How can a binder hold a surface that offers greasy helical side chains, an exposed strand edge whose backbone needs hydrogen bonds, and charged residues close by? That is the problem a nanobody faces on the Lrp/AsnC family transcriptional regulator from Phocaeicola paurosaccharolyticus. The structures and outcomes described here all come from computed predictions, and real binding may differ.

The target sequence: MYTAIVDADRIDRGFTVYCNIGFKQINRSLTDEFREQANSWDEVTECYNVSGDFDFIMKVSVQGMKEYQEFILHKVGALEYVSRIQSIFVMETLKQSYGVRL

The starting nanobody: QVQLVESGGGLVQAGGSLRLSCTASGYVDSFAREAWYRQAPGKERELVAAILLDGTIRYADSVKGRFTISRDNTKNTVSLQMDSLKPEDTAVYYCNAIEVPNGNAEWYVFWGQGTQVTVSS

A model of the two together, with the target as the first chain:
């Protein structure tokens, strides 16, 4: 009984930011290093190498703006190959789906 | 374009002092974080000291009580006063700054080229 209540009490309390990352100069070695870094950060739930104006996009989930700033300033901003960081703050999740195609 | 230029490195005997300075050239609205990092040969680069826009300061445990970070916004300069230097403080010291123009979504990360500090016994 009580276990079901805890599972049903899931609350999207995460402060979600999509973070575009630009390198000074991208190459395979730095991409491999960044992959390891992103995998080590509990704040990062998704990370993609993308086309366009930025090199990567990360989905960051933290408790709030202060925790996000701590993450960016002390972890991402500490990487010598990162030159630009663009934050796209999620105001409301309108749909979220994780499925395996059938 | 912002450039960070370090100065003040050099050779000093153990127990001595050095003052490192990092000056930002170009237009800068404000830095959200300014920091000093160091890297000894064969070691990972490590944070030495950081100062945030709100004045919050952090030090690595290995330098606490010996090093003092300070900022002069009128000169766009961040300094690291290093006292009671030890041979293990020998490293290349790097200035790091993160700019957040007008409280926006895009942040810029800058690094200096580094300045050598050598502490002899």
């Amino acid at each position: 009984m009580y276990t079901a209540i805890v599972d049903a009490d899931r609350i999207d309390r995460g402060f979600t930011v999509y973070c575009n990352i630009g390198f000074k100069q991208i190459n395979r070695s730095l991409t491999d290093e960044f992959r390891e870094q992103a995998n080590s950060w509990d704040e990062v739930t998704e990370c993609y190498n993308v086309s366009g104006d930025f090199d990567f996009i990360m989905k960051v989930s933290v408790q709030g703006m202060k925790e996000y700033q701590e993450f960016i300033l002390h972890k991402v901003g500490a990487l010598e190959y990162v030159s630009r960081i663009q934050s796209i703050f999620v105001m409301e999740t309108l749909k979220q789906s994780y499925g395996v195609r059938l | 374009q912002v450039q960070l230029v370090e100065s003040g490195g050099g050779l000093v005997q153990a127990g001595g002092s050095l003052r490192l300075s990092c000056t930002a050239s170009g237009y800068v609205d404000s830095f959200a974080r300014e920091a000093w990092y160091r890297q000894a040969p064969g070691k990972e680069r490590e944070l030495v000291a950081a100062i945030l826009l709100d004045g919050t300061i952090r030090y690595a445990d290995s330098v606490k009580g010996r090093f003092t970070i300070s900022r002069d916004n009128t000169k766009n300069t961040v300094s690291l006063q290093m006292d009671s230097l030890k041979p293990e403080d020998t490293a290349v010291y790097y200035c790091n700054a993160i700019e957040v123009p007008n409280g926006n979504a895009e942040w810029y990360v800058f690094w200096g080229q580094g300045t050598q500090v050598t502490v002899s016994s």

Numbering is sequential along each chain, with no antibody scheme applied. At the start, the nanobody's CDR3 loop runs along the target strand from Ser83 to Ser87, while CDR1 and CDR2 meet the helix bearing Leu73 and His74. Each step mutates the reference, the best design so far, and is compared with it.

What does V109T do in CDR3? Predicted affinity falls. Val109 nestles against the target's Gly77, Val82, Ser83 and Ile85, and with threonine the complex cannot be modelled reliably. The two side chains are similar in shape, so the likely cost is a hydroxyl in largely nonpolar surroundings.

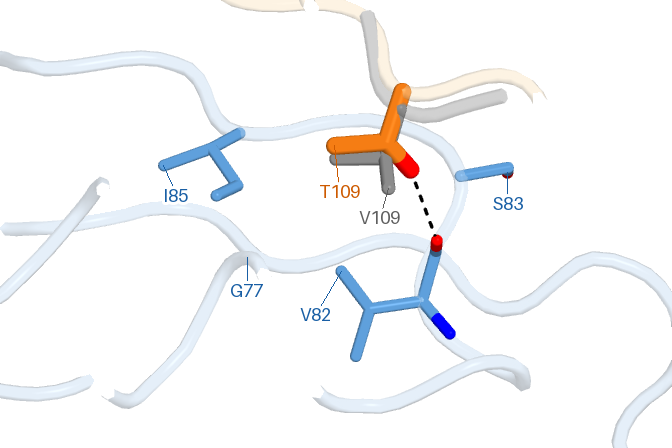
V109T beside Gly77, Val82, Ser83 and Ile85, with the old side chain gray, the new one orange and target residues blue. The close-ups each come from a single predicted structure, whose polar contacts are dashed; the discussion ignores those that don't recur across predictions.

How do R58Y, I98Y and W107K fare together? They lower predicted affinity and leave the binding mode uncertain. In the reference, Arg58 forms a salt bridge with target Glu70, while Ile98 and Trp107 cover target Leu73. Burying lysine there may be costly, but this step cannot separate the mutations.

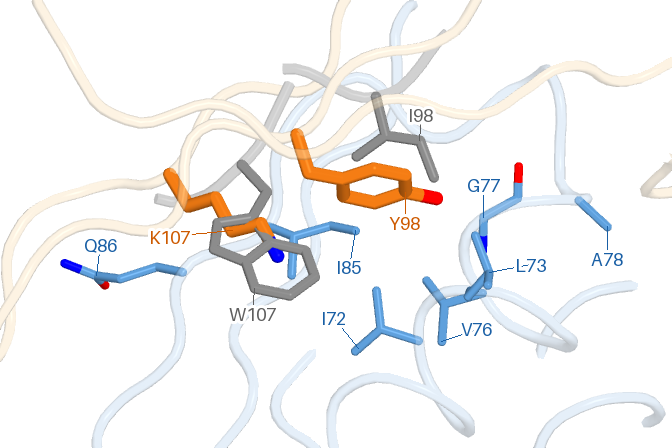
W107K and I98Y near target Ile72, Leu73, Gly77 and Ile85.

What about R58H alone, in CDR2? Predicted affinity drops, and no dependable arrangement emerges. Histidine is shorter than arginine and mostly neutral, so it probably cannot reproduce the salt bridge to target Glu70 and the hydrogen bond to His74.

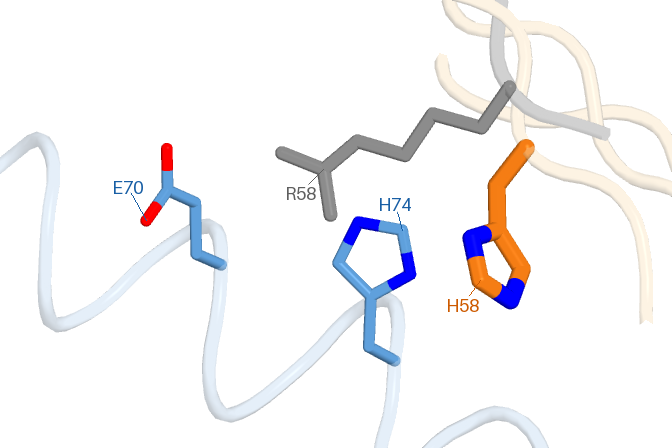
R58H with target Glu70 and His74.

Does E106Q in CDR3 matter? It does: predicted affinity falls, with no trustworthy structure to inspect. Glu106 only grazes target Ile85 and Gln86, so its contacts do not explain the loss, although attraction to the target's nearby Arg84 might contribute.

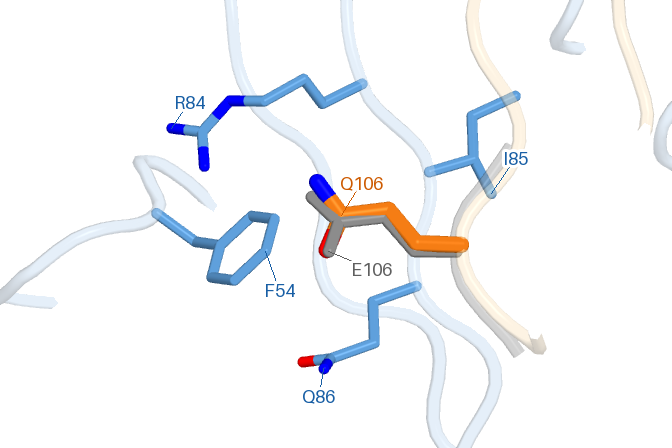
E106Q near target Arg84, Ile85 and Gln86.

What follows from R58F, I98Y and Y108F? Predicted affinity holds about level, and the reference stays. Phe58 trades the salt bridge for packing against target Glu70 and Leu73, Tyr98 reaches Ile85 instead of the helix, and Phe108 still rests on Arg84. New helix contacts from the binder's Tyr37 and Leu47 may offset what is lost.

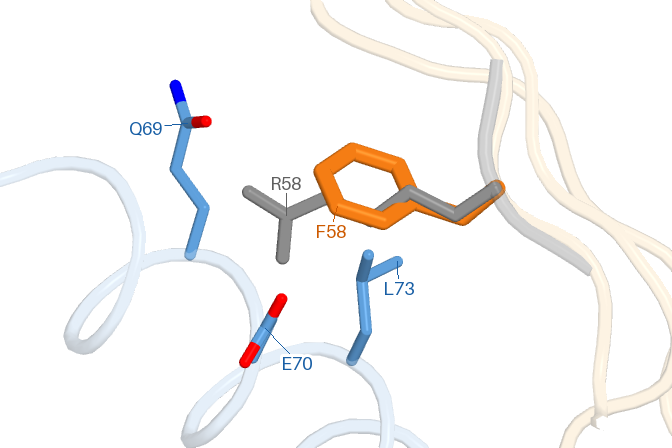
R58F near target Gln69, Glu70 and Leu73, with the old binder overlaid on the new pose.

What do A105G, E106Q and V109R do to the design? Predicted affinity falls, and the nanobody's position becomes uncertain. Glycine removes the methyl group that Ala105 rests on target Ser87, arginine brings a long, charged side chain into the valine's largely nonpolar niche, and E106Q is already unfavorable alone. Any of the three could contribute.

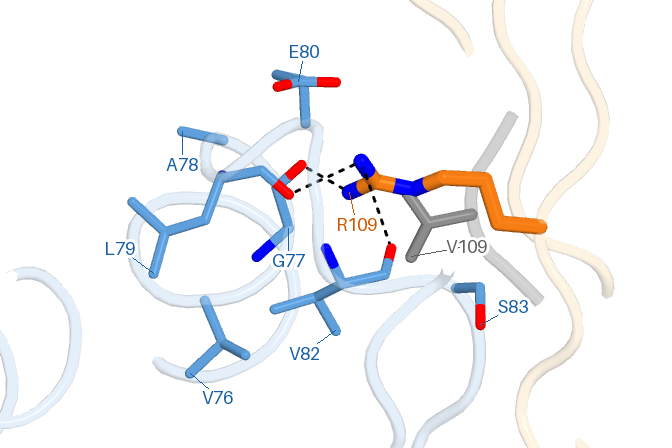
V109R near target Gly77, Glu80, Val82 and Ser83.

Where does R33T in CDR1 lead? To much the same predicted affinity, so it is not kept. Arg33 hydrogen-bonds to target His74 and the Leu73 backbone, whereas Thr33 bonds to Gln69 while still touching Leu73. The nanobody shifts, apparently in an even trade: its Tyr37 takes over the backbone bond, while its Arg45 loses a salt bridge to target Glu80.

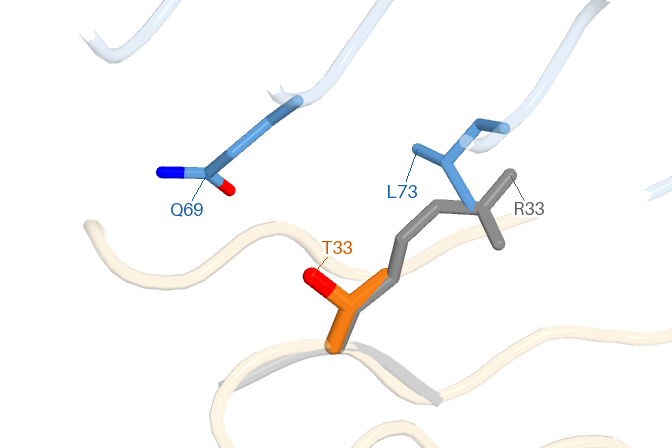
R33T with target Gln69 and Leu73, the old binder overlaid on the new pose.

What happens with Y108R in CDR3? Predicted affinity rises sharply, and this becomes the reference. Tyr108 lies against target Arg84, whereas Arg108 merely brushes Ser83. Elsewhere, binder Asn104 gains a backbone hydrogen bond with target Gln86. The benefit may therefore be indirect, arising from how the loop settles along the strand.

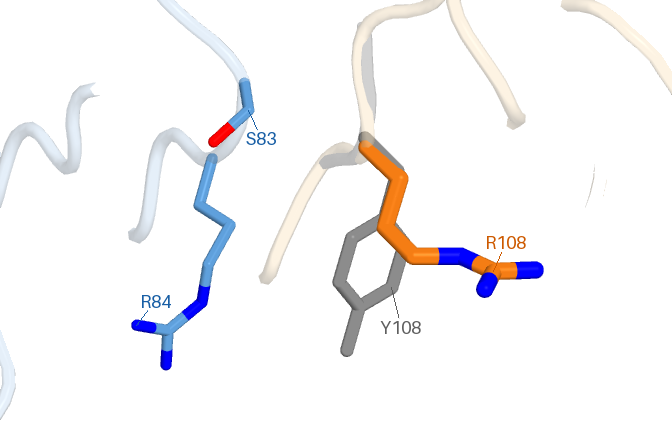
Y108R beside target Ser83 and Arg84.

And N104G, in the same loop? The result is a steep fall in predicted affinity. The bond to target Gln86 disappears, and glycine finds no lasting partner. In this version of the loop, its extra flexibility may go uncompensated.

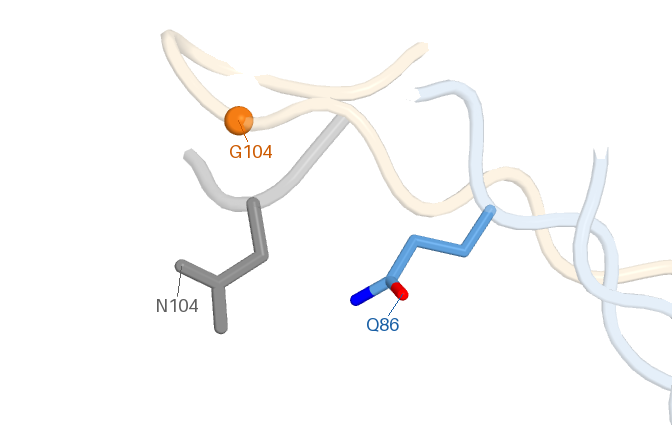
N104G with target Gln86.

What if V100A, N104G and W107Y arrive together? Predicted affinity rises, and all three enter the reference. Gly104 now makes a backbone hydrogen bond to target Ser87. Tyr107 gives up the tryptophan's contact with Gln69 but retains Ile72, Leu73 and Ile85, and position 100 has no stable contact either way. No mutation can take sole credit, but the effect of Gly104 seems to depend on its neighbours.

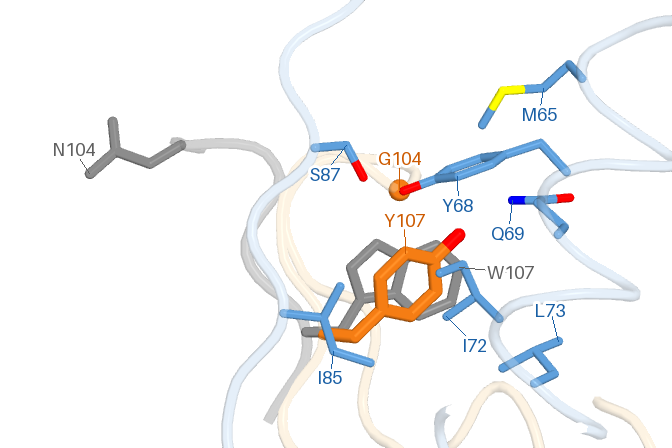
W107Y and N104G near target Ile72, Leu73, Ile85 and Ser87.

How does R33K compare? Lysine raises predicted affinity and is carried forward. It preserves the bond to the target's Leu73 backbone and the packing on Leu73 and His74, losing only the hydrogen bond to His74. The contacts alone do not account for the gain.

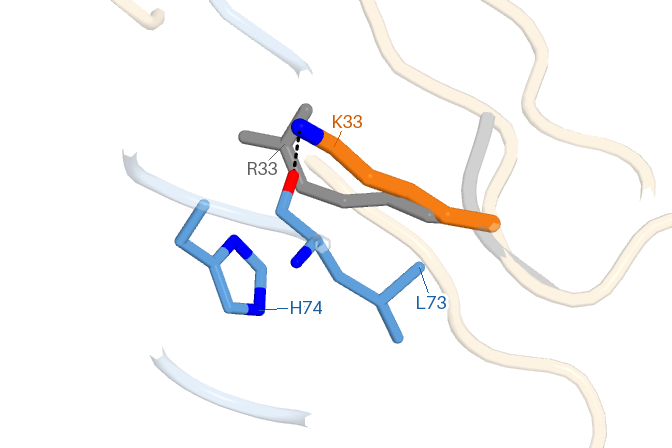
R33K beside target Leu73 and His74.

What comes of D29G, K33R and E34L in CDR1? Predicted affinity declines. Arg33 regains its bond to target His74, binder Trp111 loses touch with target Leu79, and positions 29 and 34 remain without lasting contacts. Undoing the preceding step plausibly contributes, though the other mutations could also affect the loop.

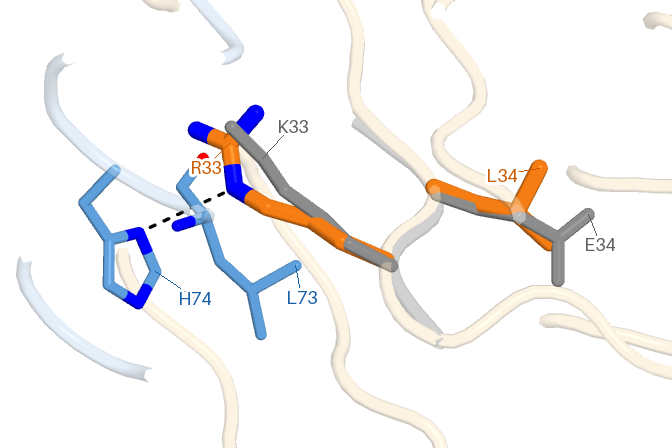
K33R and E34L with target Leu73 and His74.

What does K33G bring? A large drop in predicted affinity, with no reliable placement of the nanobody. Arginine, threonine and lysine all lean on target Leu73, which suggests that this position needs a side chain able to reach the helix.

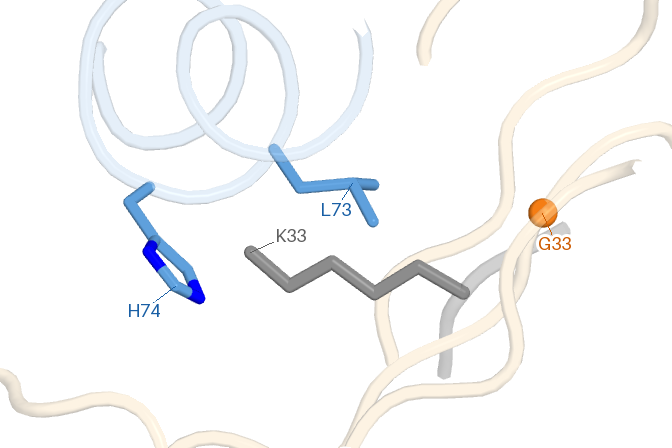
K33G beside target Leu73 and His74.

How does the design respond to R58L, G104F and V109S? Its predicted affinity falls. Phe104 adds contact with target Met65, but Leu58 forfeits the Glu70 salt bridge, and Ser109 lets go of Gly77 and Val82 while keeping its backbone bond to Ser83. Either loss could outweigh the added packing.

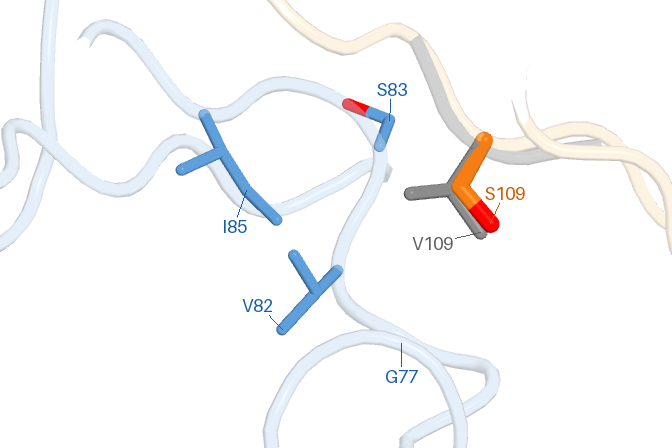
V109S among target Gly77, Val82, Ser83 and Ile85.

Does Y107F make a difference? Hardly any to predicted affinity, so tyrosine stays. Phenylalanine covers the same target residues, Ile72, Leu73 and Ile85, and keeps the backbone bond to Ile85. The hydroxyl appears dispensable.

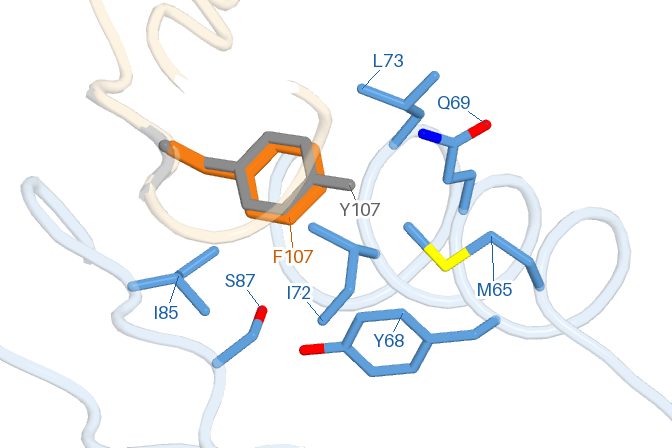
Y107F near target Ile72, Leu73 and Ile85.

What of V28T in CDR1? Predicted affinity is essentially unchanged, and the reference stands. Neither residue engages the target consistently, which probably explains the indifference.

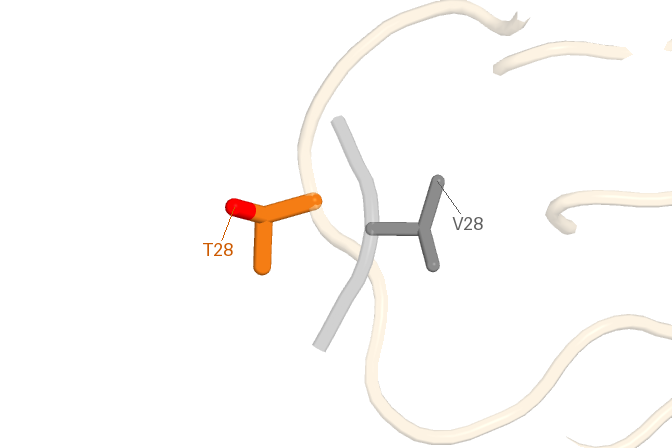
V28T, with no target residue close enough to draw.

How does V109H turn out? Predicted affinity falls a long way. Histidine keeps the valine's contacts and adds target Ile85, and binder Glu106 gains a salt bridge to target Arg84, yet binder Gly104 loses its bond to Ser87. A larger, more polar ring may sit poorly here and disturb the strand pairing, despite the added contacts.

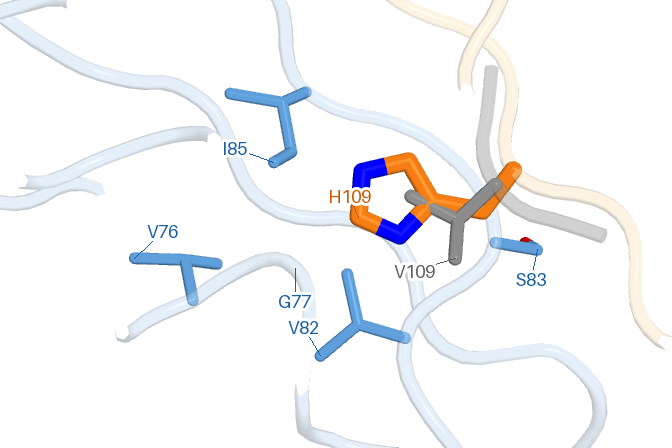
V109H among target Val76, Gly77, Val82, Ser83 and Ile85.

The best design carries R33K, V100A, N104G, W107Y and Y108R. Its interface is modelled with confidence, and its predicted affinity is far above that of the start.

Its sequence: QVQLVESGGGLVQAGGSLRLSCTASGYVDSFAKEAWYRQAPGKERELVAAILLDGTIRYADSVKGRFTISRDNTKNTVSLQMDSLKPEDTAVYYCNAIEAPNGGAEYRVFWGQGTQVTVSS

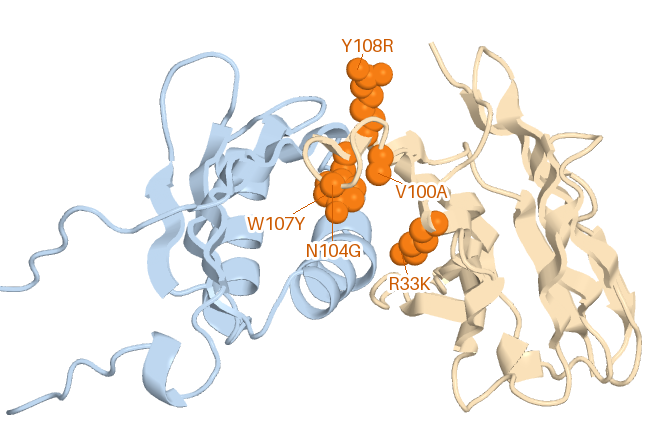
The final complex, with the target pale blue, the binder pale orange and side chains that differ from the start as orange spheres.

What, then, does this target want? The predictions favor a CDR3 whose backbone pairs with the target strand, with binder positions 104 and 105 bonding to Ser87, 107 to Ile85 and 109 to Ser83. They favor an aromatic ring at 107, a small nonpolar valine at 109, and arginine over tyrosine at 108, despite its scant contact. Along the helix, they favor Lys33 and Ile98 against target Leu73 and Arg58 paired with Glu70, while the framework's Tyr37, Arg45 and Trp111 cover the target from Ala78 to Glu80. They disfavor polar or bulky replacements at 109, glycine at 33, histidine at 58 and glutamine at 106, and they support glycine at 104 only alongside its companion mutations.